User: The target is a glutaredoxin domain-containing protein: MNYVKVKVYATTTCPYCTMIADWLTDKKVAFEKILVDQDQKAAIDMVRRTGQMGVPVTEIVLKDGKSEFIIGFNQPQLAYLLGV

The starting binder is a nanobody: EVQLVESGGGQVETGGSLRLSCQASGSTSSIILVAWFRQRPGKEREFVATILSKSGSATYGSSVKGRFTISRDNAKSTVYLQMNSLKPEDTAVYYCYALGYLSGSWGQGTQVTVSS

This is the structural model for those sequences.
């Protein structure tokens, strides 16, 4: 297990966000959901760190403190980075 | 899927005003928020202002609060930045950004130059 935290940047109405949340729960991966349509500071932070990604974005914080950002429901990349 | 075009930049003297426009096209119903960033010479892009597409709630960077106003016209798919009491340190390329589903989009930027 090479990560310490999982964050999902989402909105209240995002259908892909539900798919990611269900998949993470099924794989027993704990995550924090961040609603960028309710938290403008989090939205600005996401823009600064990802450049051009939109929602949903999964941030995987690695043990070395670096983050990987995955746009959308990219199941193969999520599974690889999360070791599931 | 969203294209953004900024306009309204130019040269103005200290104390003057400019109004920037950011017109969106394409999948504009998917826009969650629009933000203005700026890049001053030799600096990284910095946050200026943002507005939520649905609620119209706005937030400002501390260096522009009280002088700049962000607003929107959803019928025209356009967001505005009214810049008053301009200072030489406001000289920058101003970029609009639209956050949407699966992607964010940047405009090409518009130059604002504030002279003494």
């Amino acid at each position: 297990m090479n990560y310490v935290k999982v964050k999902v940047y989402a909105t209240t109405t995002c259908p892909y966000c539900t798919m990611i949340a269900d998949w993470l729960t099924d794989k027993k991966v704990a995550f924090e959901k961040i609603l960028v349509d309710q938290d403008q500071k989090a939205a600005i932070d996401m823009v600064r760190r990802t450049g051009q990604m939109g929602v949903p974005v999964t941030e995987i914080v690695l043990k070395d403190g670096k983050s990987e950002f995955i746009i959308g429901f990219n199941q193969p990349q999520l599974a690889y980075l999360l070791g599931v | 899927e969203v294209q953004l075009v900024e306009s309204g930049g130019g040269q103005v003297e200290t104390g003057g005003s400019l109004r920037l426009s950011c017109q969106a096209s394409g999948s504009t119903s998917s826009i969650i928020l629009v933000a203005w960033f700026r890049q001053r010479p030799g600096k990284e892009r910095e946050f200026v202002a943002t507005i939520l597409s649905k609620s119209g709630s706005a937030t400002y960077g501390s260096s522009v609060k009280g002088r700049f106003t962000i607003s929107r016209d959803n019928a025209k798919s356009t967001v505005y930045l009214q810049m008053n009491s301009l200072k030489p340190e406001d000289t920058a390329v101003y970029y609009c950004y639209a956050l949407g589903y699966l992607s964010g989009s940047w405009g090409q930027g518009t130059q604002v130059t504030v002279s003494s």

Where do they meet?

Expert: With each chain numbered sequentially, the binder's CDR2 and framework residues F37 and F47 face a target helix carrying Q40, I44 and V47. CDR3 follows the target's G51 to V55 loop, making backbone hydrogen bonds. All structures and effects here are computed predictions, not measurements.

User: The first step is T50→Y in CDR2, where threonine rests against target Q40. Does it strengthen the binder's hold?

Expert: No, predicted binding gets much weaker. The variant has no reliable placement, possibly because the ring cannot fit beside the helix.

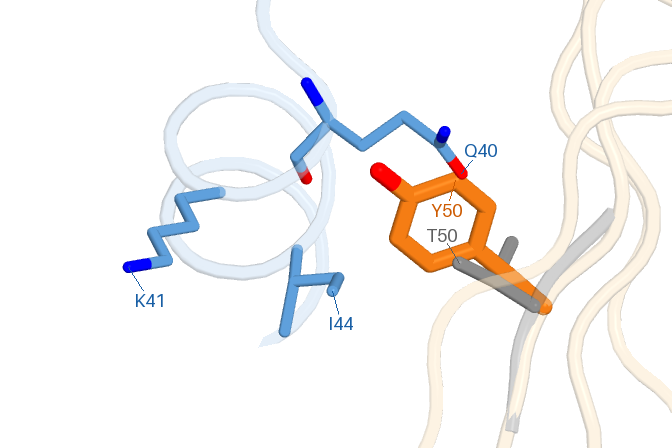
T50→Y overlaid on the earlier pose, with the old side chain gray, the new one orange and target Q40, K41 and I44 blue. Throughout, dashed lines are the polar contacts of just the one model drawn; some don't hold up in repeat predictions, and the text doesn't count them.

User: If T50→N were made at that same contact, would the binder lose grip?

Expert: Yes, its modelled grip loosens. The pose is again uncertain, but polarity alone seems insufficient here.

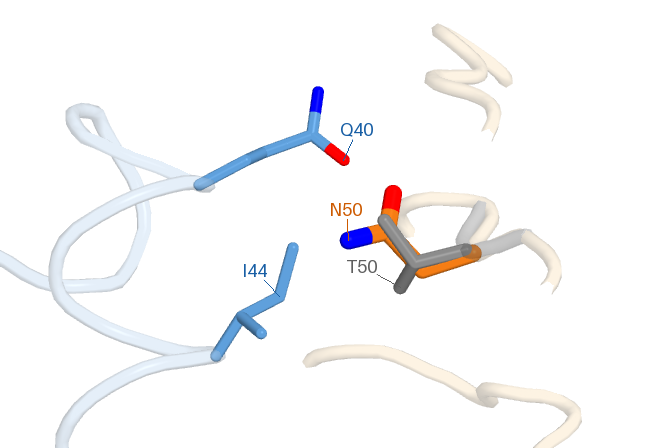
T50→N overlaid on the earlier pose, beside target Q40 and I44.

User: What would you expect T50→S to do to binding?

Expert: Probably strengthen it. Serine hydrogen-bonds to target Q40, and binder I32 gains contact with target V55. Shedding threonine's methyl may let the hydroxyl orient better. S50 enters the working design, the base for subsequent replacements.

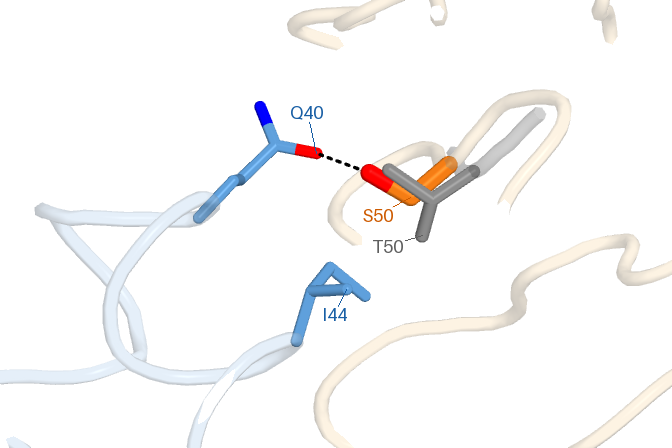
T50→S with target Q40 and I44.

User: In CDR2, the backbone of S57 hydrogen-bonds to target Q40. Does S57→R hurt binding?

Expert: No, predicted binding is essentially unchanged. Arginine keeps that bond and adds one to target Q38's backbone, perhaps offset by the cost of immobilizing a flexible side chain. S57 stays.

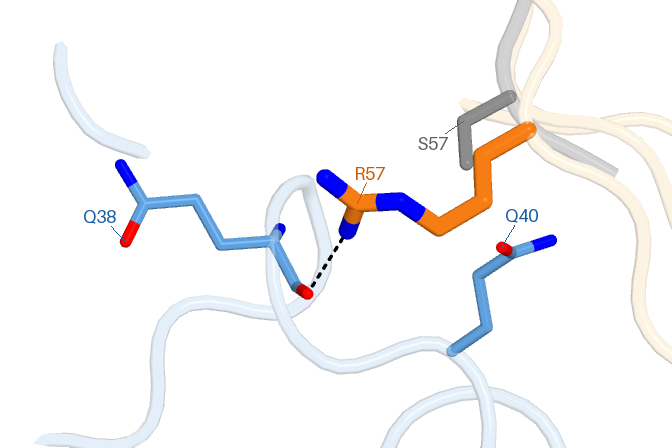
S57→R with target Q38 and Q40.

User: Neighbouring A58 only grazes target Q40. Does A58→H strengthen the hold?

Expert: No, computed binding stays roughly where it was, so A58 remains. Histidine is just as peripheral. Binder L33 gains target Q40, while binder I32 and L99 lose target V55 and G54, shifts that may cancel.

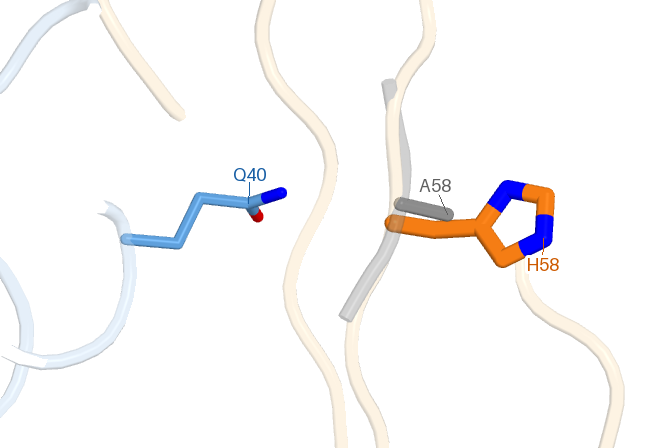
A58→H beside target Q40.

User: Binder S50 hydrogen-bonds to target Q40. Would S50→L loosen the grip?

Expert: Yes, it is predicted to. Leucine touches target Q40 and I44, but the bonds from binder positions 50 and 57 to Q40 disappear. This spot apparently suits a small hydroxyl-bearing residue.

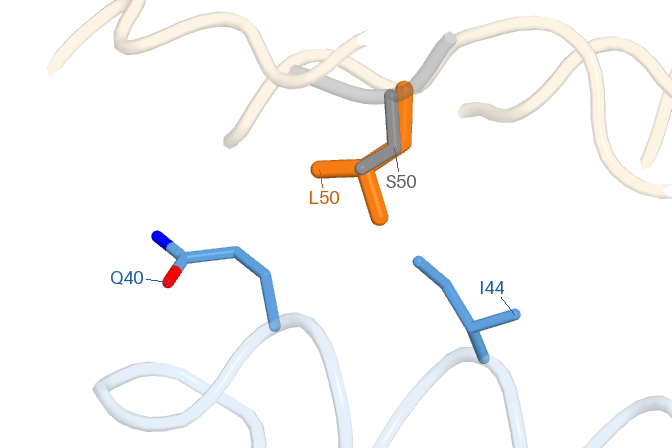
S50→L with target Q40 and I44.

User: In CDR3, Y97 lies against target V47 and hydrogen-bonds to target M53's backbone. What should Y97→W do?

Expert: Probably weaken binding. Tryptophan retains the V47 contact but loses the bond, and binder G104 loses its backbone pairing with target Q52. The larger ring may nudge the loops apart.

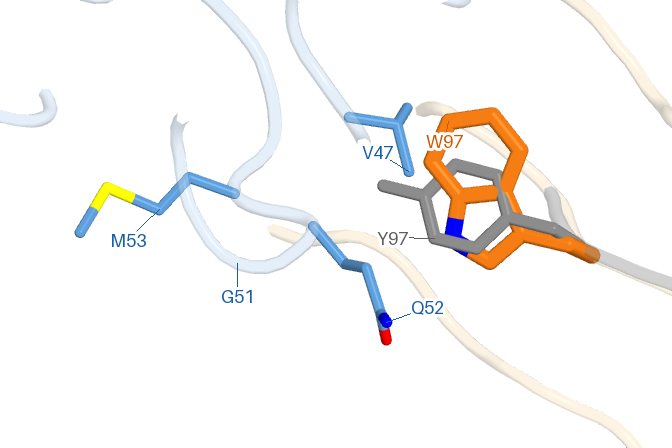
Y97→W with target V47, G51, Q52 and M53.

User: Does Y97→S, replacing the same tyrosine, hurt binding?

Expert: Yes, badly in the prediction. No dependable pose emerges; serine is presumably too short to fill the ring's space. Y97 stays.

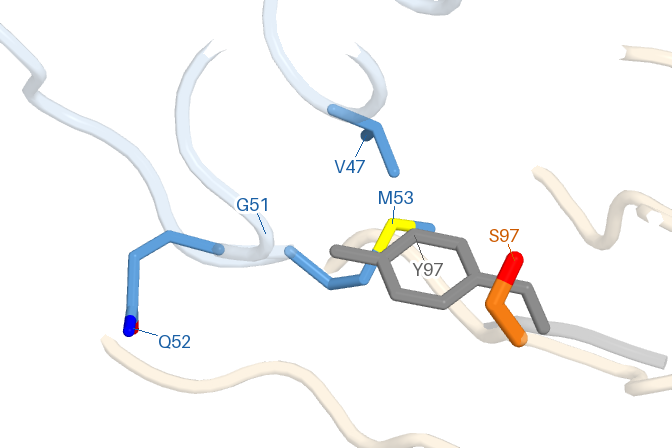
Y97→S with target V47, G51, Q52 and M53.

User: T59 in CDR2 touches and hydrogen-bonds to target Q40. Does T59→W strengthen the hold?

Expert: Yes, it strengthens modelled binding. Tryptophan gives up the bond but spreads across target Q40, K41 and I44, and covering more helix probably outweighs that loss. W59 joins the working design.

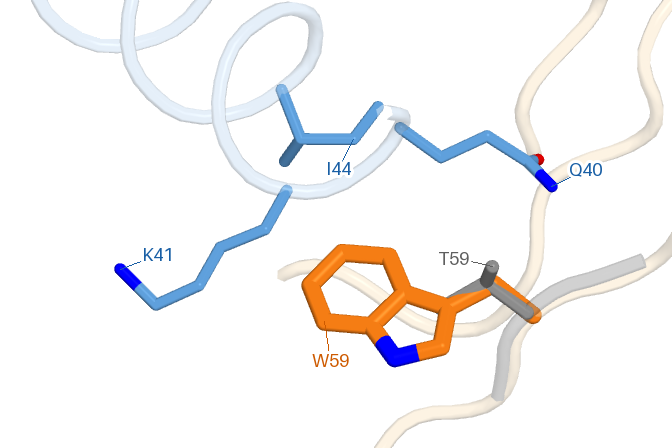
T59→W with target Q40, K41 and I44.

User: Y101 in CDR3 hydrogen-bonds to target T11 and nestles against target C14 and V55. Would a Y101→S variant lose grip?

Expert: Yes, its predicted grip loosens sharply. Serine merely brushes V55, and binder W106 loses its bond to target G51. The ring likely supplies both packing and the reach that brings a hydroxyl to T11.

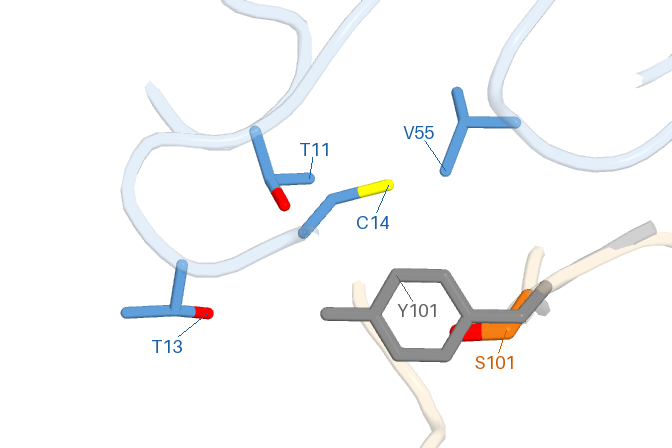
Y101→S with target T11, T13, C14 and V55.

User: Binder G100 pairs backbone to backbone with target V55. What do you expect from G100→L?

Expert: Probably weaker binding. The hydrogen bond survives, so the contacts don't explain the drop. Glycine may permit a loop shape that leucine strains.

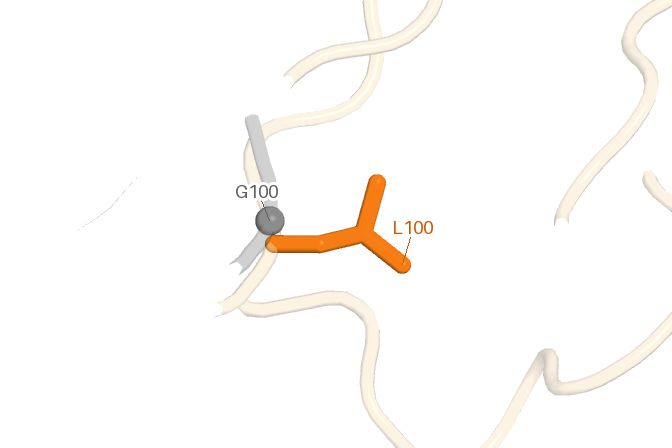
G100→L, with no target residue near enough to draw.

User: Does S57→A hurt, given that binder residue's backbone bond to target Q40?

Expert: No, computed binding is essentially unchanged. The bond persists, as with arginine, suggesting the side chain matters little. The working design keeps serine.

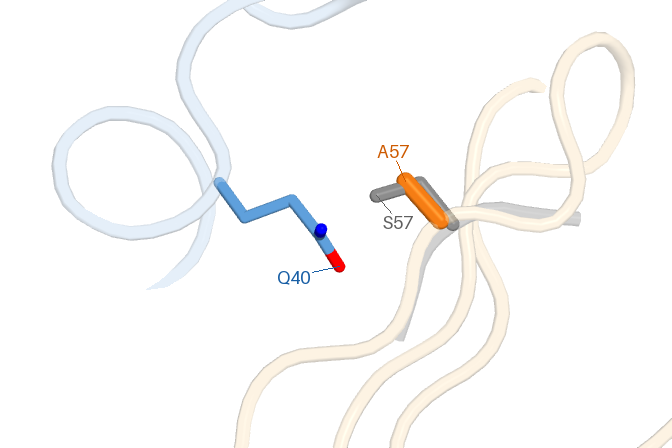
S57→A beside target Q40.

User: L52 in CDR2 sits against target D37 and Q40. Does L52→K strengthen the hold?

Expert: No, predicted binding gets far weaker. Lysine keeps Q40 but loses D37 despite their opposite charges, and binder L33 leaves Q40. Compact nonpolar packing seems more useful here than a potential salt bridge.

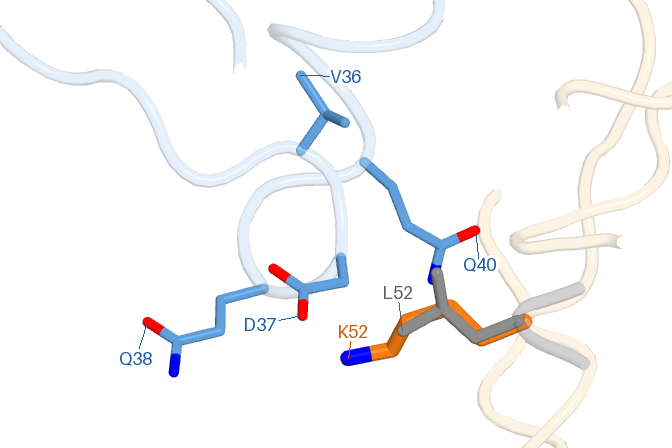
L52→K with target V36, D37, Q38 and Q40.

User: Binder Y97 still contacts target V47 and M53's backbone. With W59 now in the binder, would Y97→W cost grip?

Expert: Yes, the modelled grip loosens greatly. Tryptophan touches target I44 and V47, but the M53 bond goes, as do bonds from binder G104 and W106 to target Q52 and G51. Extra helix contact apparently cannot repay disturbing that loop.

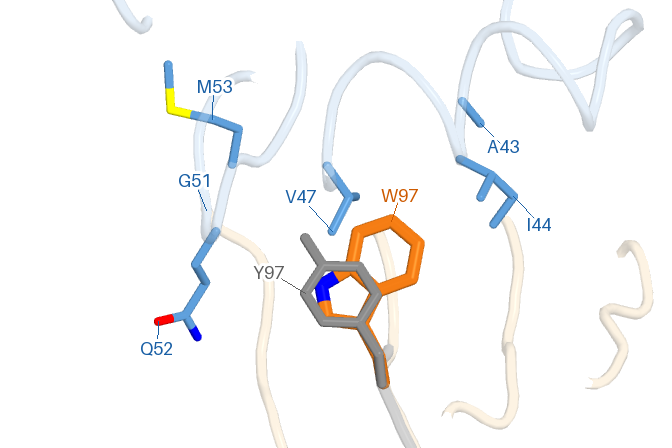
Y97→W with target I44, V47, G51, Q52 and M53.

User: What would L52→W do, where the binder's leucine meets target D37 and Q40?

Expert: Probably weaken binding severely. There is no trustworthy pose to inspect, but together with lysine, this suggests that leucine's size and shape matter as well as its hydrophobicity.

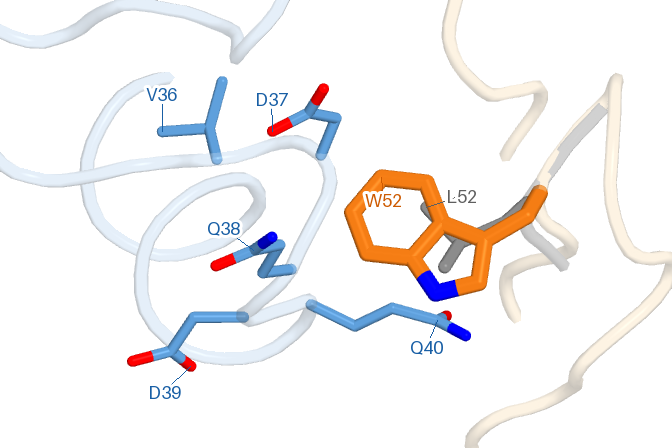
L52→W beside target V36 through Q40.

User: Binder W59 covers target Q40, K41 and I44. Does W59→H hurt?

Expert: Yes, it hurts predicted binding. The smaller, more polar ring keeps Q40 and K41 but misses I44, suggesting that this hydrophobic contact contributes to tryptophan's advantage.

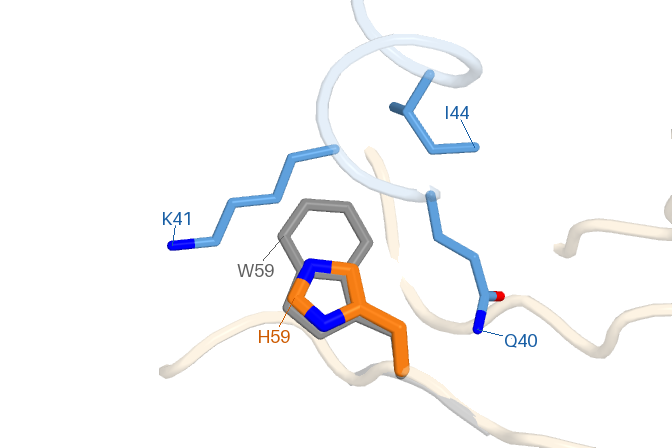
W59→H with target Q40, K41 and I44.

User: S103 in CDR3 skims target Q52, M53 and G54. Does S103→R strengthen the hold?

Expert: Yes, computed binding strengthens. Arginine lies against target Q52, which also gains packing from binder Y97 and another bond from binder G104. Binder L102 adds backbone pairing with target G54. The long side chain may help seat the loops together. The working design takes R103.

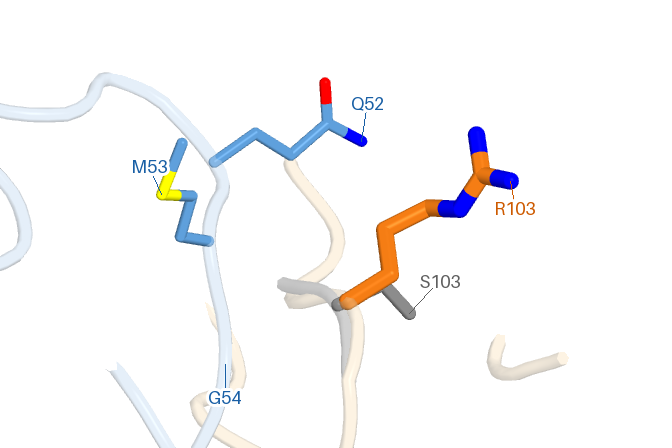
S103→R with target Q52, M53 and G54.

User: Binder L102 touches target Y16 and pairs with the backbone of target G54 and V55. Would L102→W loosen the grip?

Expert: No, the predicted grip tightens. Tryptophan preserves those contacts and reaches target G72, while binder Y101 gains packing against target T11. The broader coverage probably outweighs binder Y97 losing its bond to target M53. W102 is carried forward.

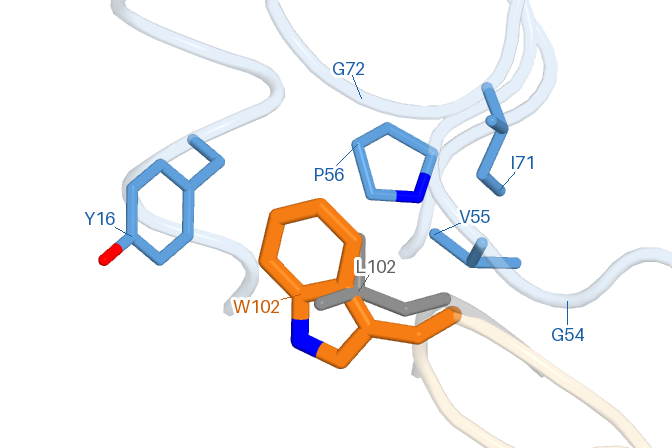
L102→W with target Y16, G54, V55 and G72.

User: Binder W59 still spans target Q40, K41 and I44. What do you expect from reverting it with W59→T?

Expert: Probably weaker binding. Threonine restores the hydrogen bond to Q40 but gives up K41 and I44, again suggesting that coverage matters more here. W59 stays.

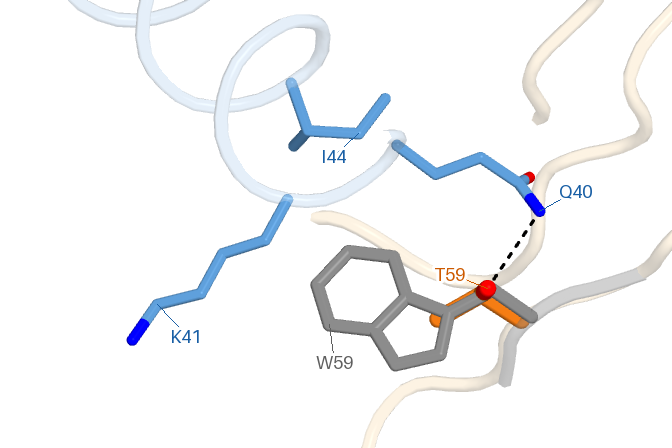
W59→T with target Q40, K41 and I44.

User: Which design comes out best?

Expert: The one combining T50→S, T59→W, L102→W and S103→R, with a confidently modelled interface and far better predicted binding than the start: EVQLVESGGGQVETGGSLRLSCQASGSTSSIILVAWFRQRPGKEREFVASILSKSGSAWYGSSVKGRFTISRDNAKSTVYLQMNSLKPEDTAVYYCYALGYWRGSWGQGTQVTVSS

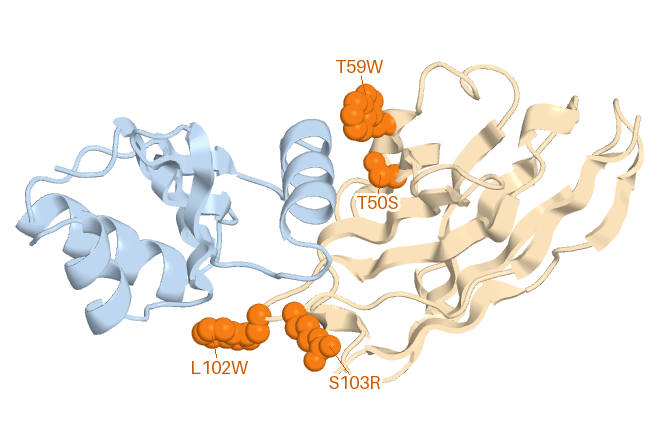
The final complex, with the target pale blue, the binder pale orange and changed side chains as orange spheres.

User: What does this target want from a binder?

Expert: Around the target's Q40 helix, the predictions favor a small serine at binder position 50, leucine at 52 and a broad tryptophan at 59 that reaches target I44. Along the target's Q52 to V55 loop, they favor backbone pairing with CDR3, supported by the binder's tyrosines at 97 and 101, glycine at 100, a large aromatic at 102 and a long arginine at 103.

They argue against enlarging binder positions 50 or 100, putting lysine or tryptophan at 52, shrinking 59, 97 or 101, or using tryptophan at 97. The replacements tried at 57 and 58 make little difference. Added bulk appears useful where it covers more target surface while preserving the backbone pairing.